A tryptophan sits among the strand residues of this site, with a tyrosine, a proline and an arginine as its neighbours in the interface: a mixed surface offering flat rings, greasy patches and positive charge. It belongs to a DUF4283 domain-containing protein from the plant Acorus, and the binder is a nanobody, a single antibody domain that reaches its target mainly through three loops, CDR1, CDR2 and CDR3. Structures and outcomes alike are computed, and no experiment has tested any of them.

Target sequence: MEQERLSSIPVWVRLPNLPLHLWEEDCLSRIGSTIGVPLYADSATLQCRRAAYARICVEVQASKALPDSFLVDIAPGRRETFKVDYD

Starting nanobody: QVQLVESGGGLVQAGGSLRLSCAASGSISSIYLSGWYRQAPGKQRELVATISSGGGTYYADSVKGRFTISRDNAKNTVYLQMNSLKPEDTAVYYCRHIVRLGGDYYAYWGQGTQVTVSS

A model of the two together, with the target as the first chain:
């Protein structure tokens, strides 16, 4: 039996109202990179089976505060702020 | 102190099924994330599946559609249902819990259970 204190943890992140054209793995990875180290998206996100939110897993430092929102370019010269929800 | 005990391993024919269990001895009140890992002889340990306290799941590509991770919070037990087993699934399977204690996160590992899939 082994015990280890962790400096980073995987966190599931919900991205409500993110436009569906941004649900590509490259786009989701770039968005996740603003929060931590992107790991993967859930299958419902990649298959677009659930339109209400995208869901991705990101590795974050255990002691760091997590952002409530992020900026993304939705078109050339246009950036919008989107909410982030955490599990 | 917490100990994790895996069970349910064994020898099974290809195409068969097994259900692994990971029970915690002692009191665990704040499991943040649970997971199953496996290690075949001569290979690196690889992640198989995870389940978070919020219900988020991840599966490695090699097991998607065949394996299901689940959790019974009342019994503090995590399961891995393994269907359509292949010889490539032969490995020692380890469970892992990430637990939140006093504002910090700690990982606990089980001792492992052998799964052998014969052709």
């Amino acid at each position: 039996m082994e015990q280890e204190r962790l400096s980073s943890i995987p966190v599931w992140v919900r991205l409500p109202n993110l436009p569906l054209h941004l649900w590509e793995e490259d786009c989701l990875s770039r968005i996740g990179s603003t929060i931590g180290v992107p790991l993967y998206a859930d299958s419902a996100t990649l298959q677009c089976r659930r339109a209400a939110y995208a869901r991705i897993c990101v590795e974050v430092q255990a002691s760091k505060a997590l952002p409530d929102s992020f900026l993304v370019d939705i078109a050339p010269g246009r950036r919008e702020t989107f909410k982030v929800d955490y599990d | 102190q917490v100990q994790l005990v895996e069970s349910g391993g064994g020898l099974v024919q290809a195409g068969g099924s097994l259900r692994l269990s990971c029970a915690a001895s002692g009191s665990i009140s704040s499991i943040y994330l649970s997971g199953w890992y496996r290690q075949a002889p001569g290979k690196q340990r690889e992640l198989v599946a995870t389940i978070s306290s919020g219900g988020g799941t991840y599966y490695a590509d090699s097991v998607k559609g065949r394996f299901t991770i689940s959790r019974d919070n009342a019994k503090n037990t995590v399961y891995l249902q393994m269907n359509s087993l292949k010889p490539e699934d032969t490995a020692v399977y380890y469970c892992r819990h990430i637990v939140r204690l006093g504002g910090d996160y700690y990982a606990y590992w089980g001792q492992g259970t052998q799964v052998t899939v014969s052709s």

Residues are numbered sequentially along each chain as shown. The tryptophan is the target's W12, and its neighbours include P10, Y40 and R55. In the starting model, the binder's CDR3 ran along the target's first residues, with backbone hydrogen bonds from Y105 to L6 and from A107 to E4, and a salt bridge from D104 to R5. In CDR1, Y32 and L33 met I9 and P10, and in CDR2, Y58 lay against Y40. This design was the first incumbent, and each mutation below was made on the incumbent of its moment.

## Step 1: L33I

L33, in CDR1, rested its side chain on the target's P10. The mutation to isoleucine kept the size and the greasy character and changed only where the side chain branches.

With the starting design as the baseline, L33I was predicted to keep affinity for the target about level, so the incumbent stayed. I33 still met P10. Elsewhere in the model, the binder's S52 came to rest on W12, and the backbone of G54 formed a hydrogen bond to R55, but these additions brought no predicted gain. The likely reading is that one aliphatic side chain served P10 much as well as the other.

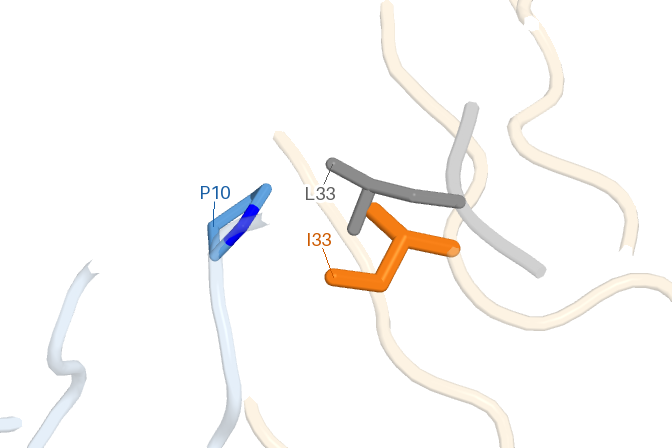
Close-up of L33I, with the old side chain in gray, the new one in orange and the target's P10 in blue. The close-ups each come from a single predicted structure, whose polar contacts are dashed; some don't hold up in repeat predictions, and the text doesn't count them.

## Step 2: Y105W

Y105, in CDR3, held a backbone-to-backbone hydrogen bond with the target's L6, while its ring covered L6, I9 and A62. Tryptophan replaced one aromatic side chain with a larger one.

The Y105W variant binds the target better, according to the prediction, and it became the new incumbent. W105 kept the backbone bond to L6 and its packing against I9 and A62, though its side chain no longer touched L6. Around it, the binder's L4 reached M1, S52 formed a hydrogen bond to D87, and Y32 moved from I9 and the backbone of P10 to D87. The broader ring probably suits this greasy patch, but with so many contacts shifting together, the source of the gain is uncertain.

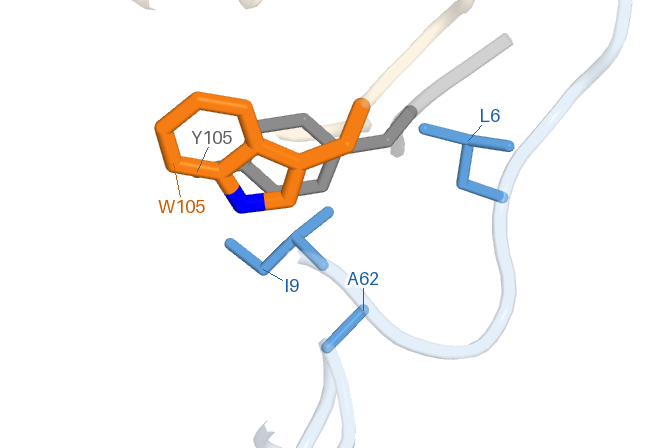
Close-up of Y105W, with the target's L6, I9 and A62.

## Step 3: Y108N

Y108 sits near the end of CDR3, where in the incumbent its ring lay against the target's M1 and Q3. Asparagine is smaller and polar, with no ring.

In the Y108N variant, the bond with the target is predicted to be about as strong as in the incumbent, which was retained. N108 touched Q3 and formed a hydrogen bond to it, but gave up M1, and the binder's L4 let go of M1 as well. A polar partner for a polar glutamine may have made up for the lost ring.

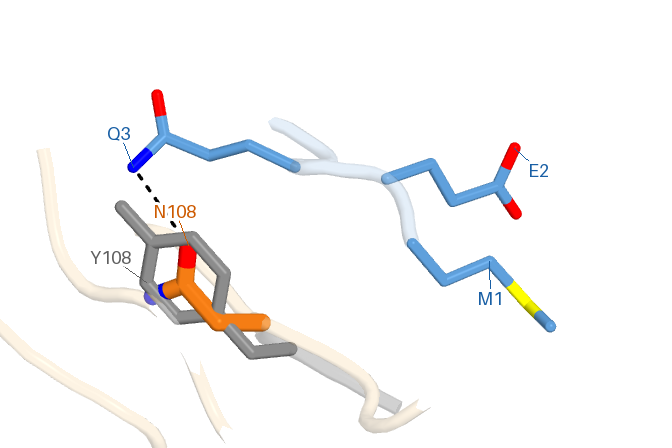
Close-up of Y108N, with the target's M1, E2 and Q3.

## Step 4: Y58F

Y58, in CDR2, set its ring against two aromatic residues of the target, W12 and Y40. Phenylalanine keeps the ring and drops the hydroxyl.

With the incumbent as the baseline, Y58F was predicted to leave affinity for the target roughly unchanged, and it was not carried forward. F58 still lay on Y40, though its contact with W12 disappeared from the model, as did those of L4 with M1 and of Y106 with E4. The hydroxyl had no hydrogen bond to the target in the incumbent, which fits its loss costing little.

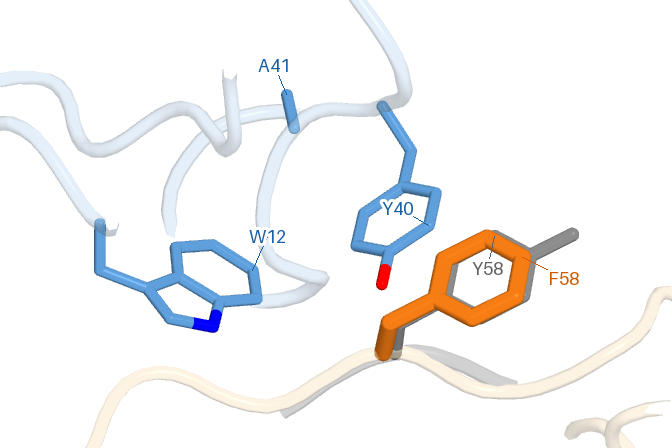
Close-up of Y58F, with the target's W12, Y40 and A41.

## Step 5: D104E

D104, in CDR3, formed a salt bridge with the target's R5. Glutamate carries the same negative charge on a side chain one carbon longer.

The D104E variant binds the target about equally well, on the model's estimate, so the incumbent stood. E104 rebuilt the salt bridge with R5, and the only other change was that Y106 lost its contact with E4. The charge was preserved, and that is probably what matters most here; the extra length seems to have been tolerated.

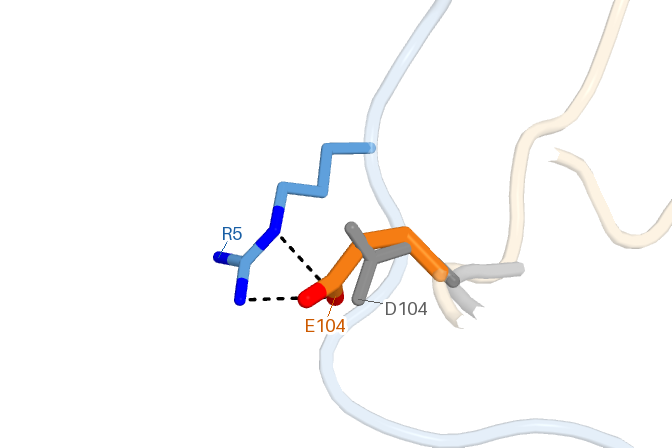
Close-up of D104E, with the target's R5.

## Step 6: Y58D

This mutation returned to Y58, whose ring in the incumbent touched both W12 and Y40. Aspartate is small, has no ring and carries a negative charge.

In the Y58D variant, the bond with the target is predicted to be far weaker than in the incumbent, and the mutation was dropped. The modelling could not settle on a trustworthy placement for the complex, so there are no new contacts to compare. The probable reason is that a short, charged side chain cannot replace an aromatic ring between two aromatic neighbours.

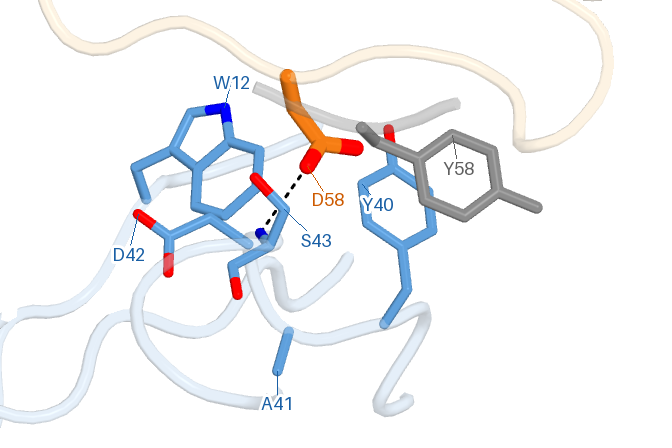
Close-up of Y58D, with the target's W12, Y40, A41, D42 and S43.

## Step 7: Y106D

Y106, in CDR3, spread over the target's Q3, E4 and R5. Aspartate exchanged that broad contact for a compact negative charge, close to a positively charged arginine but also to a negatively charged glutamate.

With the incumbent as the baseline, Y106D was predicted to hold affinity for the target about level, and the incumbent kept its place. D106 touched only R5, but formed a salt bridge with it. The binder's R96 also paired with E4, and D104 now lay against R5, while L4 and Y108 both lost M1. New charge pairing appears to have offset the lost ring contacts.

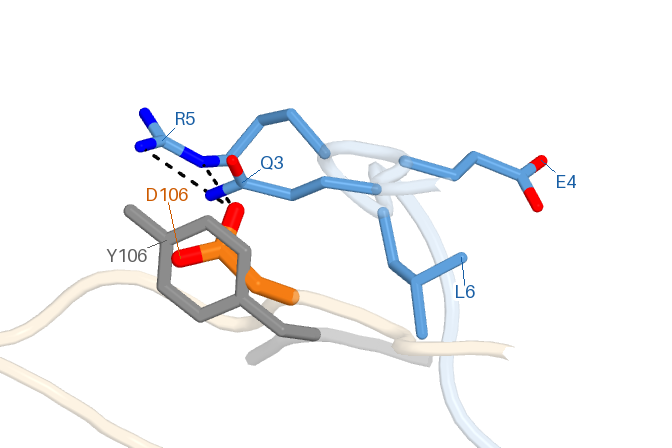
Close-up of Y106D, with the target's Q3, E4, R5 and L6.

## Step 8: A107S

A107, in CDR3, contributed a backbone-to-backbone hydrogen bond with the target's E4 and a small side-chain contact with L6. Serine adds a single hydroxyl.

The A107S variant probably binds the target about as well as the incumbent, which therefore remained. S107 kept both the backbone bond to E4 and the contact with L6; only Y106's touch on E4 went missing. The added hydroxyl found no partner on the target, and the change in size was small, which is consistent with a level result.

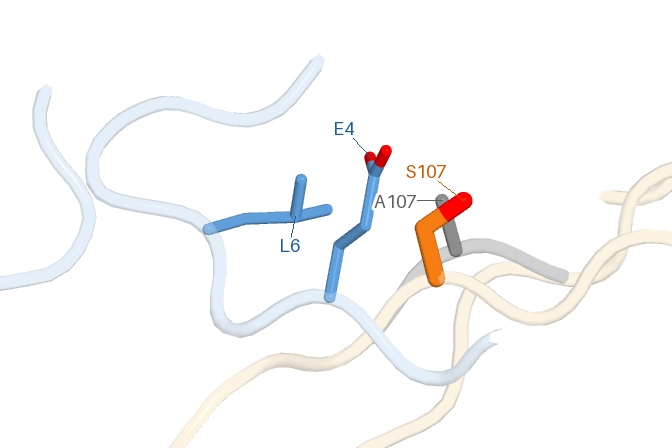
Close-up of A107S, with the target's E4 and L6.

## Step 9: G56V

G56, in CDR2, has no side chain and made only marginal contact with the target's W12 and R55. Valine puts a compact, greasy side chain at that spot.

In the G56V variant, the bond with the target is predicted to be stronger than in the incumbent, and the mutation was carried forward with Y105W. V56 now rested firmly on W12 and R55. Y32 regained its hydrogen bond to the backbone of P10, while the contacts of L4 with M1, and of Y32 and S52 with D87, were lost. The likeliest source of the gain is greasy surface added beside W12, where there had been almost none.

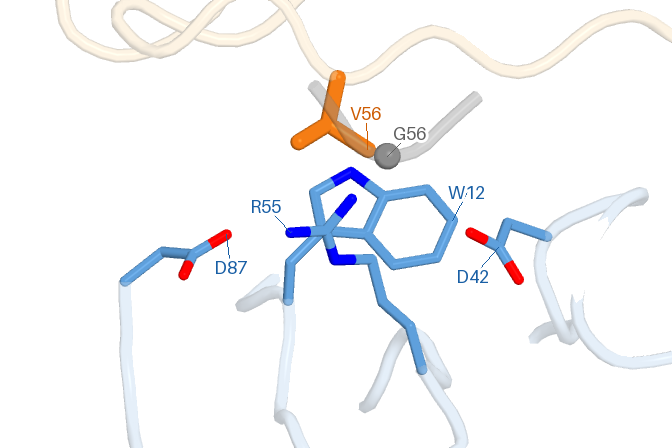
Close-up of G56V, with the target's W12, D42, R55 and D87.

## Step 10: L33F

L33, still leucine in the incumbent, lay against P10. Where isoleucine had been tried before, phenylalanine now brought an aromatic ring and more bulk.

With the incumbent as the baseline, L33F was predicted to raise affinity for the target, and it became the new incumbent, joining Y105W and G56V. F33 kept P10 and extended to C57, and the binder's T50 gained a hydrogen bond to Y40. The larger side chain covers more of the target, which probably helps. It would also explain why isoleucine, no bigger than leucine, had made little difference.

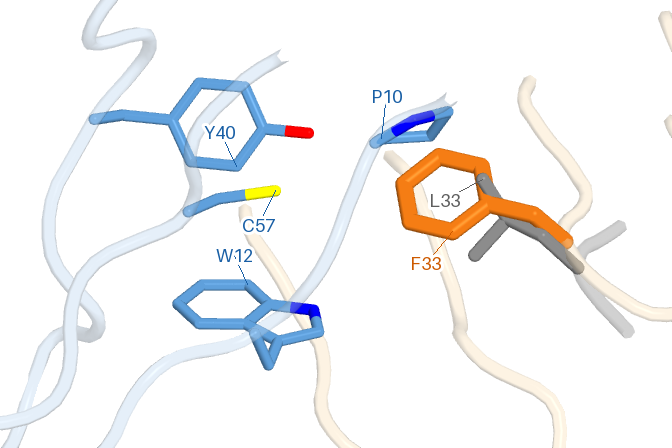
Close-up of L33F, with the target's P10, W12, Y40 and C57.

## Step 11: Y58L

In this incumbent, Y58 rested on Y40 alone. Leucine is greasy like the ring it replaced, but it is smaller and not aromatic.

The Y58L variant binds the target worse, the model suggests, so the incumbent was kept. L58 touched both W12 and Y40, one residue more than the tyrosine had, yet T50 lost its hydrogen bond to Y40. A count of neighbours would therefore mislead. The probable lesson is that the flat ring matters here, beyond simple greasiness.

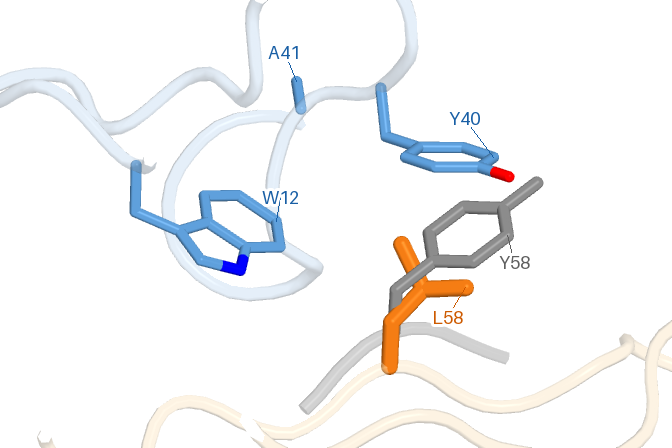
Close-up of Y58L, with the target's W12, Y40 and A41.

## Step 12: Y58F

The phenylalanine seen earlier was tried again, now alongside F33 and V56. As before, the ring stayed and only the hydroxyl went, with Y58 lying on Y40 beforehand.

In the Y58F variant, the bond with the target is predicted to be about as strong as in the incumbent, which did not change. F58 occupied the same place on Y40, and no other contact shifted. The agreement between the two backgrounds supports the inference that the ring does the work and the hydroxyl is dispensable.

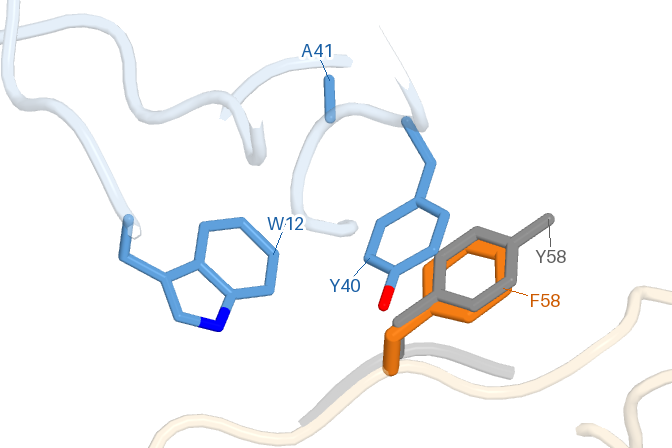
Close-up of Y58F in the later background, with the target's W12, Y40 and A41.

## Step 13: Y108L

Y108 now both touched the target's Q3 and formed a hydrogen bond to it. Leucine can offer greasy contact, but its side chain cannot hydrogen bond.

With the incumbent as the baseline, Y108L was predicted to keep affinity for the target about where it was, and it was set aside. L108 still lay against Q3 without the hydrogen bond. Nearby, Y106 picked up E4 and the framework residue W109 picked up E2. Those small contacts may have compensated, or the hydrogen bond may have been worth little.

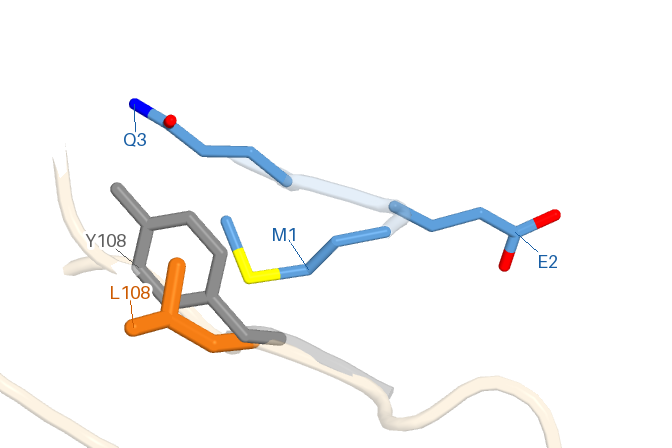
Close-up of Y108L, with the target's M1, E2 and Q3.

## Step 14: Y108F

Phenylalanine at the same position is the cleaner test of that hydrogen bond to Q3, because it removes the hydroxyl and leaves the ring.

The Y108F variant binds the target about equally, by the model's reckoning, and the incumbent held. F108 stayed against Q3, the hydrogen bond was gone, and nothing else changed. With no new contact to compensate, the simplest inference is that this hydrogen bond contributes little.

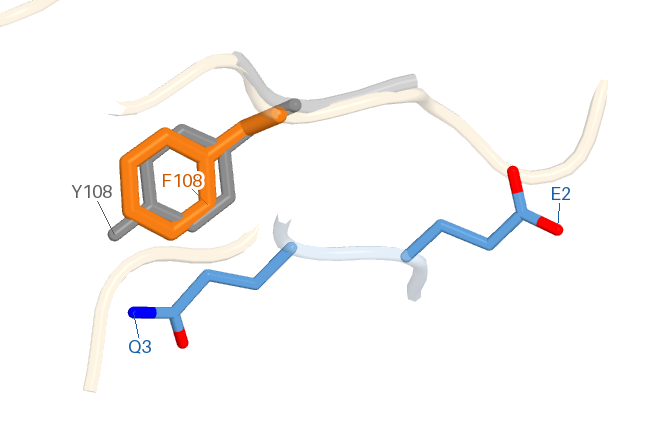
Close-up of Y108F, with the target's E2 and Q3.

## Step 15: D104E

The longer acid was tried again at D104, which still held its salt bridge with R5 in the improved background.

In the D104E variant, the bond with the target is predicted to match the incumbent's in strength, and the aspartate stayed. E104 made the same salt bridge, with no other contact altered. Either acid seems able to satisfy the arginine's positive charge.

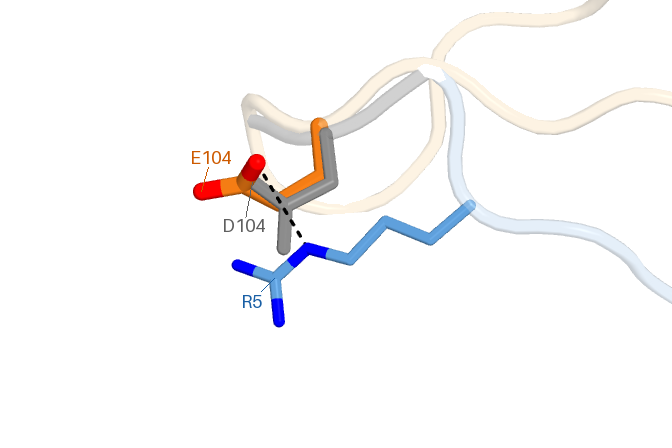
Close-up of D104E in the later background, with the target's R5.

## Step 16: Y58M

Y58 lay on Y40 once more. Methionine is long, flexible and greasy, but has no ring.

The Y58M variant probably binds the target worse than the incumbent, and it was not kept. M58 still rested on Y40, so the list of contacts alone does not explain the drop. Set beside the leucine result, it suggests that a greasy side chain without an aromatic ring is a poor substitute here.

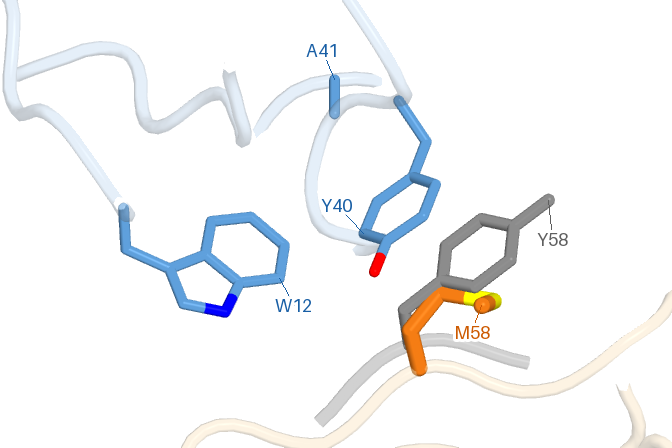
Close-up of Y58M, with the target's W12, Y40 and A41.

## The design that emerged

The best design was therefore the incumbent from step 10, carrying Y105W + G56V + L33F. It is predicted to bind far better than the starting nanobody, although its modelled interface earns only moderate confidence.

Final nanobody: QVQLVESGGGLVQAGGSLRLSCAASGSISSIYFSGWYRQAPGKQRELVATISSGGVTYYADSVKGRFTISRDNAKNTVYLQMNSLKPEDTAVYYCRHIVRLGGDWYAYWGQGTQVTVSS

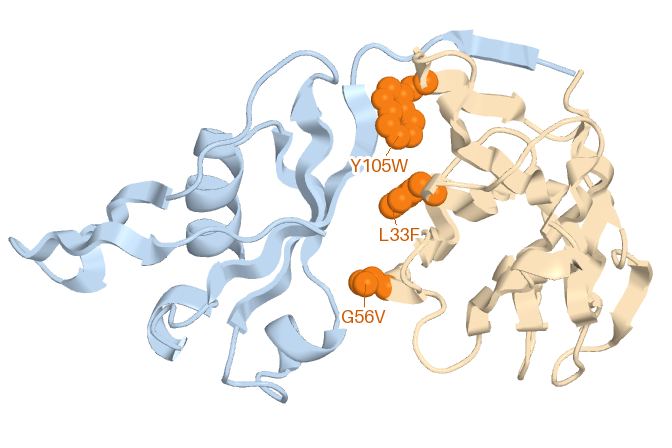
The whole final complex, with the target in pale blue, the binder in pale orange and the side chains that differ from the start as orange spheres.

## What this target wants from a binder

The predictions favor an aromatic side chain at position 58, facing Y40 and close to W12. Tyrosine and phenylalanine were interchangeable there, leucine and methionine were worse, and aspartate was far worse. The things to avoid are losing the ring and, above all, putting a small charged group in its place.

They also favor filling space over the greasy parts of the site. Valine at 56 covers W12 and R55 where glycine left them nearly bare, and phenylalanine at 33 reaches P10 and C57, whereas swapping leucine for isoleucine gained nothing. Tryptophan at 105 did better than tyrosine beside I9 and A62, though the reason is less certain because neighbouring contacts moved too.

Along the target's first strand, R5 calls for a negative charge. Aspartate and glutamate served equally at 104, but no uncharged residue was tried there, so the value of the salt bridge is inferred. Position 106 accepted either a broad ring or an acid. Position 108, over Q3, tolerated tyrosine, phenylalanine, leucine and asparagine, which makes it a poor place to look for affinity and a possible place to adjust other properties. At 107, alanine and serine both preserved the backbone pairing with E4; larger side chains remain untested.